Biochemist: The target is a cyclic nucleotide-binding domain-containing protein from Bacteroidales, possibly just one domain of it, and the design is a 90-residue minibinder.

Target sequence: MENIIKGIRRYYPVSDSSLEMLFSHMKKLELPKKHLLIHGGVSDRHVYFIEKGFCRSYCLRDGEEITIWFSREGDITFAMKDLYHNQPGYEYVELLEDCELYAIRIDELNQIYETNIEIANWGRIIHQECLLYMDIHHINRLYLPAKERYEQLLREQPDVIHRAQLGYIASFLGMTPQHLSRLRSES

Starting design: FRKLFEELKKLDMKEVLDELRKILNKIKDESEKKHKGKPKSRQLGRYFEMVDKLIDRFKEKLDKGELTPEDKDFIISFFMKLFAKLLFFM

This is the structural model for those sequences.
């Protein structure tokens, strides 16, 4: 659980005792590449912590996949509507590598927030960071040229380039695979 | 913000963009004071960098003659919204 601990402590100095309590509510999962962890339209009431592996979140628009997020070691993934409204969302989460995950039920995590100030502070901070990330990504897609969006990805999330196939990266950046291929050959 | 919006409207586009950068730097300085001695938010830092880069892009468009008089009110409103988000999250 080294990567999960590092991921949590990147945002808040959670004590060993609070981490041990949090982990006691988790279930370990070992799942293969290409497994669909979360299916759009199907309720999934868990938050998944990634110890090993890589995954993407995508949605469907007129039958086409639109990649909206990549998650790696130390990150969490979940269905947004389940997290906040206990309802099935539109997100699909697909494993892009063999993964070691730790799942916690949303209602249990919410109870921990009520009784453990360190985990509550971590939860508050990670929600703020995710919101800022999403707003930056949204604004950049509207106003930054494709080349600058690609260069930002290289700088901020360099392992995505090597761990995700071209089509998923292009979808994430809001450009064609042909355009991305050209940008990669020029760098 | 309404008073700042009206003051910015009186300026030409180059002056608007210069003033927007000054405001961003003031907000950045206030953020650094508020968070002195605390862990820095990576995403908040990236947000400041994004706004800075967007100002640069509009300056480039101005230099190339790609902005119209109608763009001024949009640009002012756009950056005022970004500043409000920065002030909310810092």
């Amino acid at each position: 659980m080294e990567n999960i601990i590092k991921g949590i402590r990147r945002y808040y100095p959670v004590s060993d005792s609070s981490l041990e309590m949090l982990f006691s509510h988790m279930k370990k999962l070992e799942l293969p590449k290409k497994h669909l962890l979360i299916h759009g339209g199907v309720s999934d009431r868990h938050v998944y912590f990634i110890e090993k592996g890589f995954c993407r979140s995508y949605c469907l628009r007129d039958g086409e996949e639109i990649t909206i997020w990549f998650s790696r070691e130390g990150d969490i993934t979940f269905a947004m509507k389940d997290l906040y409204h206990n309802q099935p969302g539109y997100e699909y989460v697909e494993l892009l590598e063999d993964c070691e995950l730790y799942a916690i039920r949303i209602d249990e995590l919410n109870q921990i927030y009520e009784t453990n100030i360190e985990i509550a502070n971590w939860g508050r901070i990670i929600h703020q960071e995710c919101l800022l990330y999403m707003d930056i990504h949204h604004i950049n897609r509207l106003y930054l040229p494709a080349k600058e969006r690609y260069e930002q990805l290289l700088r901020e999330q360099p392992d995505v380039i090597h761990r995700a196939q071209l089509g998923y990266i292009a979808s994430f950046l809001g450009m064609t695979p042909q355009h991305l291929s050209r940008l990669r050959s020029e760098s | 913000f309404r008073k700042l919006f009206e003051e910015l409207k009186k300026l030409d586009m180059k002056e608007v963009l210069d003033e927007l950068r000054k405001i961003l730097n003031k907000i950045k300085d206030e953020s650094e004071k508020k968070h002195k001695g605390k862990p820095k938010s990576r995403q908040l830092g990236r947000y400041f960098e994004m706004v800075d880069k967007l100002i640069d892009r509009f300056k480039e468009k101005l230099d190339k003659g790609e902005l119209t008089p109608e763009d001024k009110d949009f640009i002012i409103s756009f950056f005022m919204k970004l500043f409000a988000k920065l002030l909310f999250f810092m």

How does the binder sit?

Structural biologist: The structures and the effects on binding are all computed, and none has been tested experimentally. The binder lays its third and fourth helices against a mostly helical stretch of the target. The binder's Tyr47, Met50 and Phe89 cover a hydrophobic strip that includes the target's Leu131, Leu132, Ile136 and Ile139, while its Leu54, Phe74 and Phe78 gather around the target's Tyr143. Polar contacts reach the target's Glu129, Asp135 and Glu156.

Biochemist: What does replacing the binder's Arg42 with Pro do?

Structural biologist: Arg42, at the start of helix 3, forms a salt bridge with the target's Glu156 and hydrogen bonds to its backbone. Predicted binding is essentially unchanged, so the starting design remains the reference. Proline gives up those bonds and rests against the target's Arg10 and Tyr11. Helices often tolerate proline in their first turn, and the new contact may offset the loss.

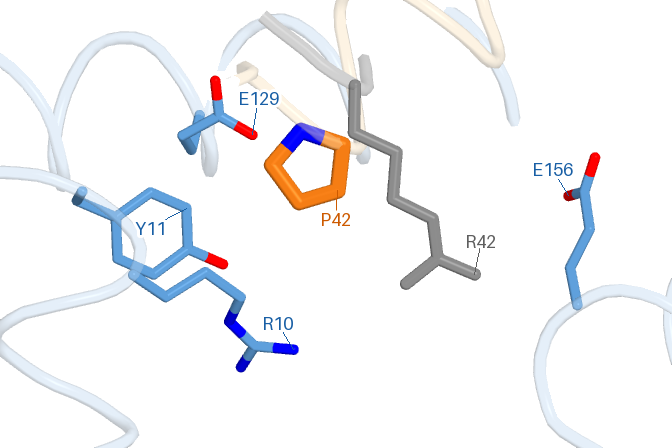
Arg42 to Pro near the target's Arg10, Tyr11, Glu129 and Glu156, with the old side chain in gray, the new one in orange and target residues in blue. Only one of the repeated predictions is pictured each time, with dashes for its possible hydrogen bonds; only those that persist from model to model count as bonds in the text.

Biochemist: And Phe78 to Leu?

Structural biologist: Phe78, in the binder's helix 4, leans on the target's Tyr143. This mutant is predicted to bind better and becomes the reference. Leucine touches the same tyrosine, so the contacts alone don't explain the gain. A smaller, more flexible hydrophobic side chain may fit more comfortably against the ring.

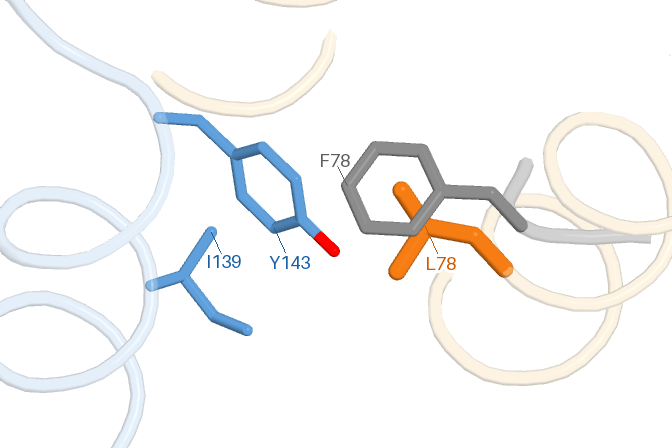
Phe78 to Leu, with the target's Ile139 and Tyr143.

Biochemist: What about Leu82 to Val, a turn along that helix?

Structural biologist: Leu82 has no consistent contact with the target here. The modelled interface deteriorates, and we keep the leucine. Valine doesn't reach the target either, but its neighbours shift. The binder's Lys53, Arg57 and Leu78 lose their packing against the target's Leu144, Pro145 and Tyr143, respectively. New contacts appear, including salt bridges from the binder's Arg57 and Lys81 to the target's Glu148 and Asp135, but apparently don't compensate. Valine is shorter and less suited to helices, so it may alter how helix 4 sits.

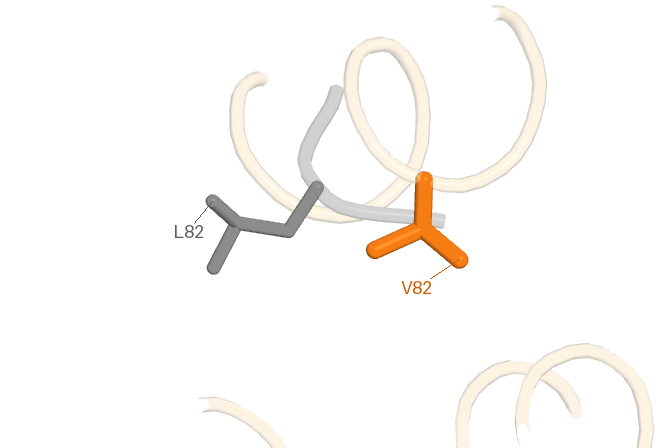
Leu82 to Val, with no target residue close enough to be drawn.

Biochemist: Suppose the binder's Glu7 becomes Lys.

Structural biologist: Glu7 lies in helix 1 and makes no lasting contact with the target. The replacement is predicted to diminish binding and is dropped. Lysine makes none either, so the contacts offer no explanation. Reversing the charge might disturb the binder's own electrostatics.

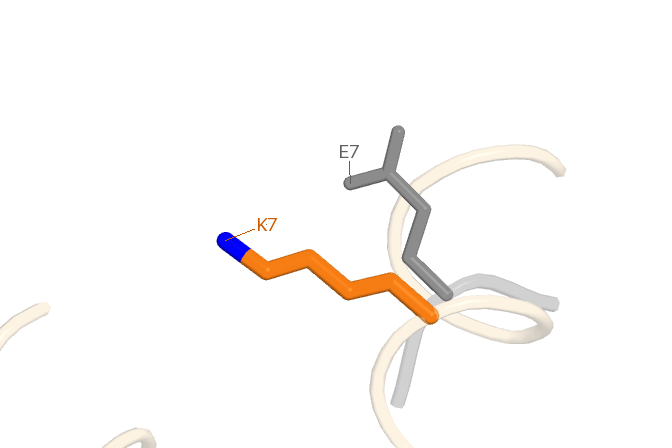
Glu7 to Lys, with no target residue near enough to show.

Biochemist: How does Leu54 to Val fare together with Phe74 to Glu?

Structural biologist: Leu54 in the binder's helix 3 and Phe74 in helix 4 both touch the target's Tyr143. The pair comes out ahead in the prediction, and both enter the reference. Val54 keeps the tyrosine contact and adds the target's Leu144, Glu74 has no regular partner on the target, and the binder's Leu82 now meets the target's Ile139. Less bulk around the tyrosine may let the helices settle closer, though neither replacement can be credited separately.

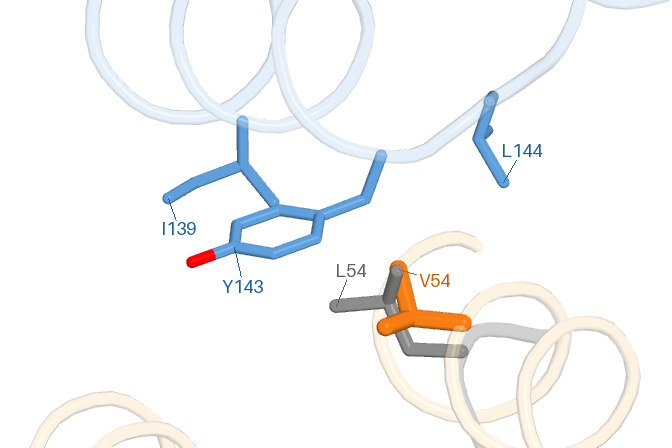
Leu54 to Val, with the target's Ile139, Tyr143 and Leu144.

Biochemist: What happens with Tyr47 to Glu?

Structural biologist: From helix 3, the binder's Tyr47 lies against the target's Leu132, Asp135 and Ile136, and hydrogen bonds to that aspartate. This mutant is predicted to bind far worse, so tyrosine stays. The binder can no longer be placed reliably, which leaves no new contacts to describe. Glutamate probably removes the ring's cover from a hydrophobic patch while bringing a negative charge up to the target's Asp135.

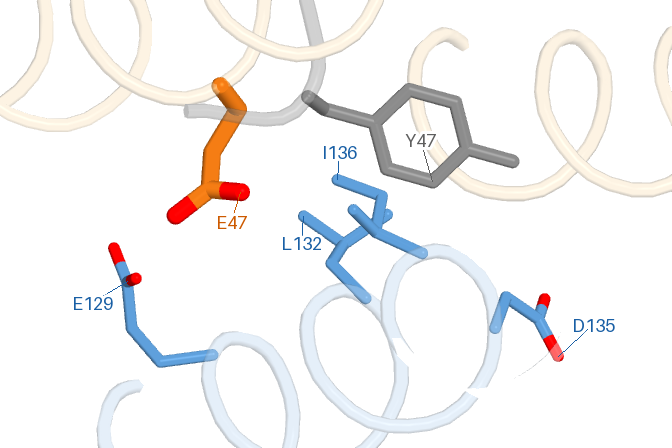
Tyr47 to Glu, with the target's Glu129, Leu132, Asp135 and Ile136.

Biochemist: And Ser41 to Thr combined with Gln43 to Leu?

Structural biologist: The binder's Ser41, in the loop before helix 3, hydrogen bonds to the target's Glu129. Gln43 bonds to that glutamate through its backbone and nestles against the target's Glu129, Leu132 and Tyr133. The mutant comes out behind in the prediction, and neither replacement is kept. Thr41 preserves its hydrogen bond and adds some packing on the glutamate. Leu43 keeps the same neighbours but loses the backbone bond, and the binder's Arg46 leaves the target's Ile136. The start of the helix may be displaced, by either replacement or both.

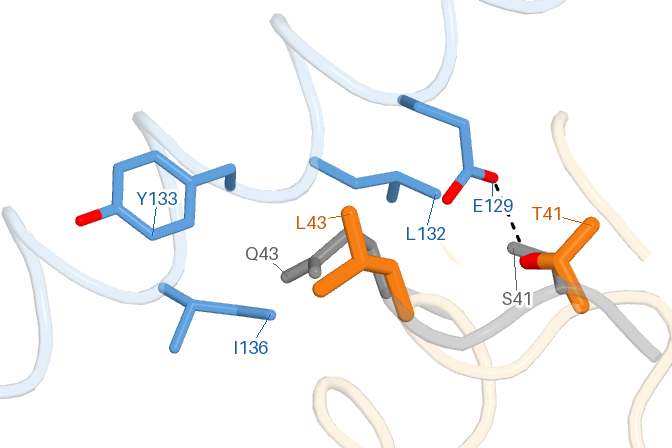
Ser41 to Thr and Gln43 to Leu, with the target's Glu129, Leu132, Tyr133 and Ile136.

Biochemist: What about Arg46 to Gln with Leu78 to Ile?

Structural biologist: The binder's Arg46, in helix 3, touches the target's Ile136 and forms a salt bridge with its Glu156, while Leu78 rests on the target's Tyr143. The modelled interface deteriorates sharply, and the reference stands. Gln46 trades the salt bridge for a hydrogen bond and no longer reaches the isoleucine. Ile78 still meets the tyrosine, but the binder's Val54 loses the target's Leu144. Both ends of the interface may be loosened, and this mutant can't apportion the blame.

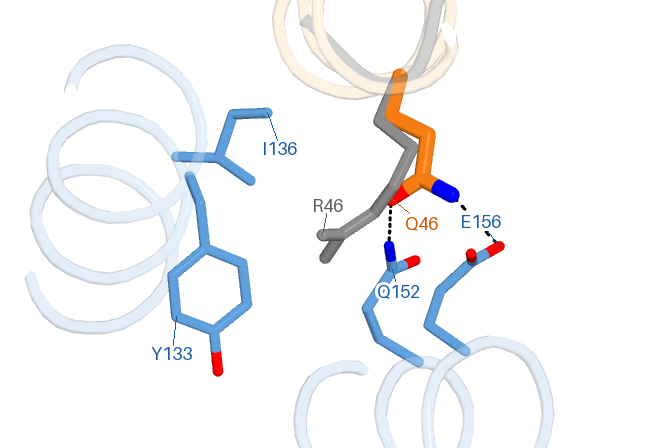
Arg46 to Gln, with the target's Tyr133, Ile136, Gln152 and Glu156.

Biochemist: Take Arg42 to Glu along with Leu82 to Phe.

Structural biologist: The binder's Arg42 bonds to the target's Glu156 but also lies near a like charge, the target's Arg10. Leu82 touches the target's Ile139. Predicted binding is about level, so the reference is unchanged. Glu42 switches partners to form a salt bridge with Arg10, Phe82 keeps the isoleucine contact, and the binder's Arg46 slips off the target's Ile136. Taken with the proline mutant, this suggests that position 42 is permissive, although opposing effects could be cancelling here.

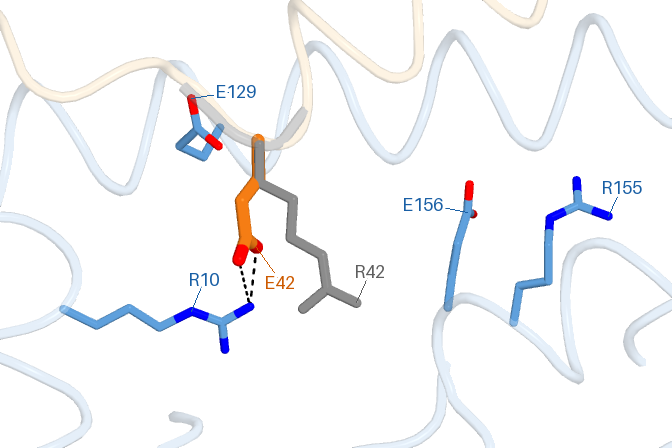
Arg42 to Glu, with the target's Arg10, Glu129, Arg155 and Glu156.

Biochemist: What does Lys53 to Arg do?

Structural biologist: In the reference, the binder's Lys53 in helix 3 touches the target's Leu144 and Glu148, forms a salt bridge with the latter, and sits close to the target's positively charged Arg155. The replacement is predicted to boost binding, and it joins the reference. Arg53 retains the leucine contact and the salt bridge without that close approach to Arg155, although the binder's Val54 loses the leucine. Arginine's longer reach and broad charged group may engage the glutamate with less repulsion.

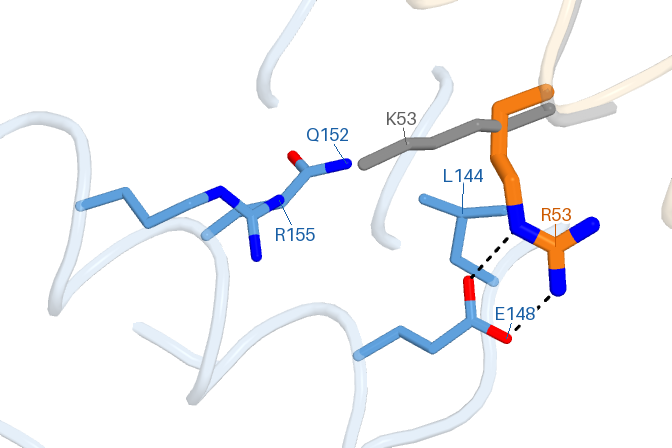
Lys53 to Arg, with the target's Leu144, Glu148, Gln152 and Arg155.

Biochemist: And Arg46 to Gln by itself?

Structural biologist: The binder's Arg46 now lies against the target's Ile136 and Glu156, without a salt bridge. The mutant is predicted to bind worse and is set aside. Gln46 hydrogen bonds to the glutamate but again misses the isoleucine, and the binder's Arg53 ends up near the target's Arg155. Arginine's long nonpolar stem may therefore be useful in this setting. The earlier pairing with Ile78 fell further, hinting that Ile78 also cost something, but the reference was different then.

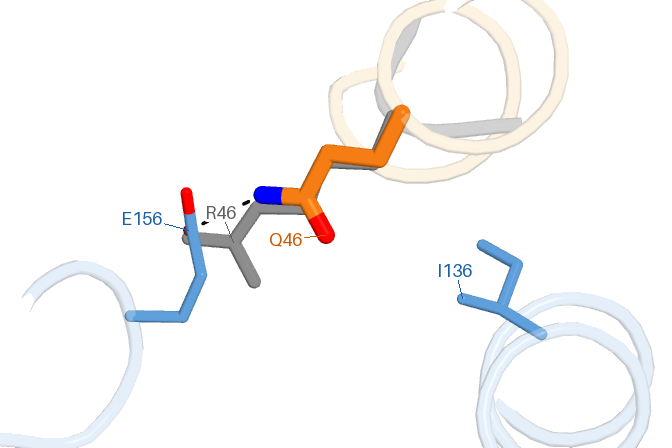
Arg46 to Gln, with the target's Ile136 and Glu156.

Biochemist: How about Met50 to Val?

Structural biologist: Met50, midway along the binder's helix 3, spans the target's Ile136 and Ile139. Valine comes out behind in the prediction, so methionine stays. Val50 reaches only Ile139. The binder's Tyr47 and Val54 pick up the target's Ile139 and Leu144, respectively, and its Arg46 hydrogen bonds to the target's Gln152. These gains seem not to make up for a long, flexible side chain bridging the isoleucines.

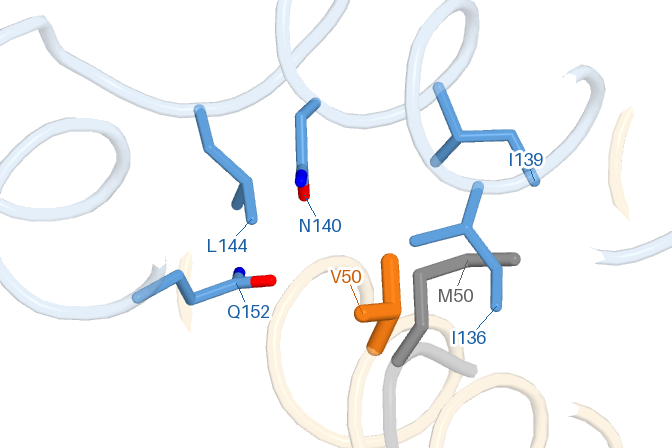
Met50 to Val, with the target's Ile136, Ile139, Asn140, Leu144 and Gln152.

Biochemist: What if Arg21 becomes Gln?

Structural biologist: Arg21 is in the binder's helix 2, with no persistent target contact. Predicted binding hardly moves, and the reference keeps arginine. Glutamine also stays clear of the target, as one might expect for an exchange of polar residues outside the interface.

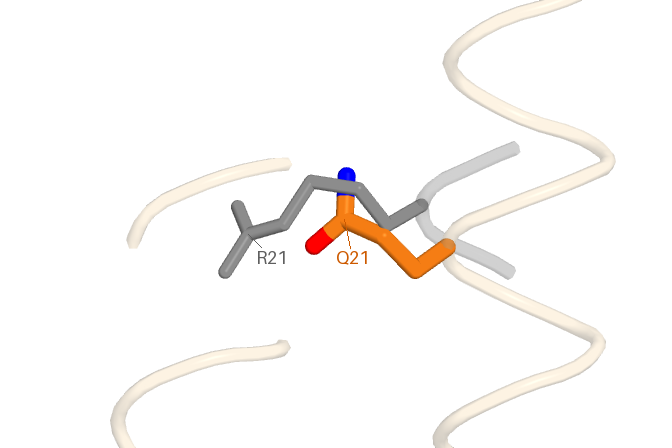
Arg21 to Gln, with no target residue close enough to appear.

Biochemist: And Phe58 to Leu with Lys85 to Arg?

Structural biologist: The binder's Phe58, in helix 3, touches the target's Tyr143, and Lys85, in helix 4, forms a salt bridge with the target's Asp135. Together the replacements are predicted to diminish binding, and both are left out. Leu58 and Arg85 keep the same partners, so the contacts don't account for the decline. Similar swaps helped at positions 78 and 53, which suggests that local fit matters more than the type of swap.

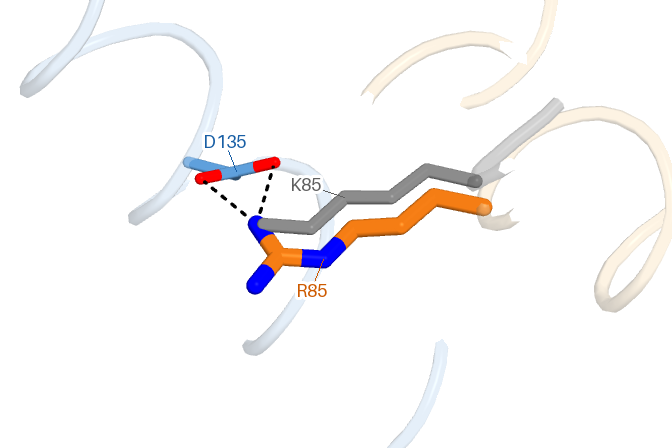
Lys85 to Arg, with the target's Asp135.

Biochemist: What about Gln43 to Ala with Arg46 to Gln?

Structural biologist: The binder's Gln43 has its backbone bond to the target's Glu129 and also touches the target's Leu132 and Tyr133, while Arg46 meets the target's Ile136 and Glu156. The mutant ties with the reference in the prediction and isn't adopted. Ala43 keeps all of glutamine's partners and the backbone bond. Gln46 again hydrogen bonds to Glu156 and misses Ile136. Since Gln46 alone fell behind this same reference, alanine appears to compensate, perhaps by stabilizing the helix, though we have no mutant with Ala43 alone.

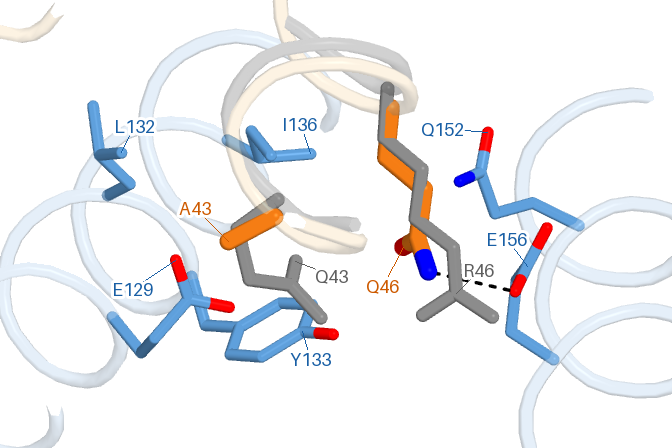
Gln43 to Ala and Arg46 to Gln, with the target's Glu129, Leu132, Tyr133, Ile136, Gln152 and Glu156.

Biochemist: Which design is best overall?

Structural biologist: The one carrying Phe78 to Leu, Leu54 to Val, Phe74 to Glu and Lys53 to Arg. It is predicted to bind far better than the starting design, and its interface is modelled with confidence.

Final design: FRKLFEELKKLDMKEVLDELRKILNKIKDESEKKHKGKPKSRQLGRYFEMVDRVIDRFKEKLDKGELTPEDKDEIISLFMKLFAKLLFFM

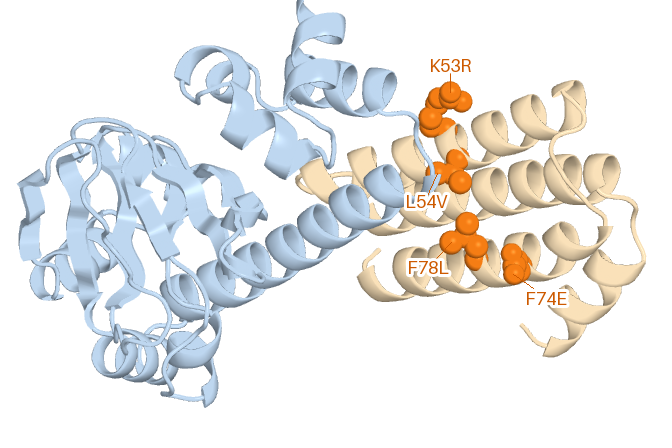
The final complex, with the target in pale blue, the binder in pale orange and side chains that differ from the start as orange spheres.

Biochemist: So what does this target want from a binder?

Structural biologist: The predictions favor hydrophobic cover along the target's strip from Leu131 to Ile139. On the binder, that means Tyr47, whose ring covers the patch while it hydrogen bonds to the target's Asp135, and a long side chain such as Met50. The binder's Leu82 and Phe89 extend that cover, though the latter was never varied. Around the target's Tyr143, they favor less bulk than at the start, with Leu78 and the combination of Val54 and Glu74 on the binder, while Phe58 stays.

At the edges, the favored arrangement pairs the binder's Arg53 and Lys85 with the target's Glu148 and Asp135, and keeps hydrogen bonds to the target's Glu129 from Ser41 and the backbone of position 43. Arginine is preferred at binder position 46, although glutamine breaks even alongside Ala43, and positions 21 and 42 look tolerant. The predictions argue most clearly against glutamate at 47, and also against valine at 50 or 82 and lysine at 7, a reminder that residues out of contact with the target can still matter.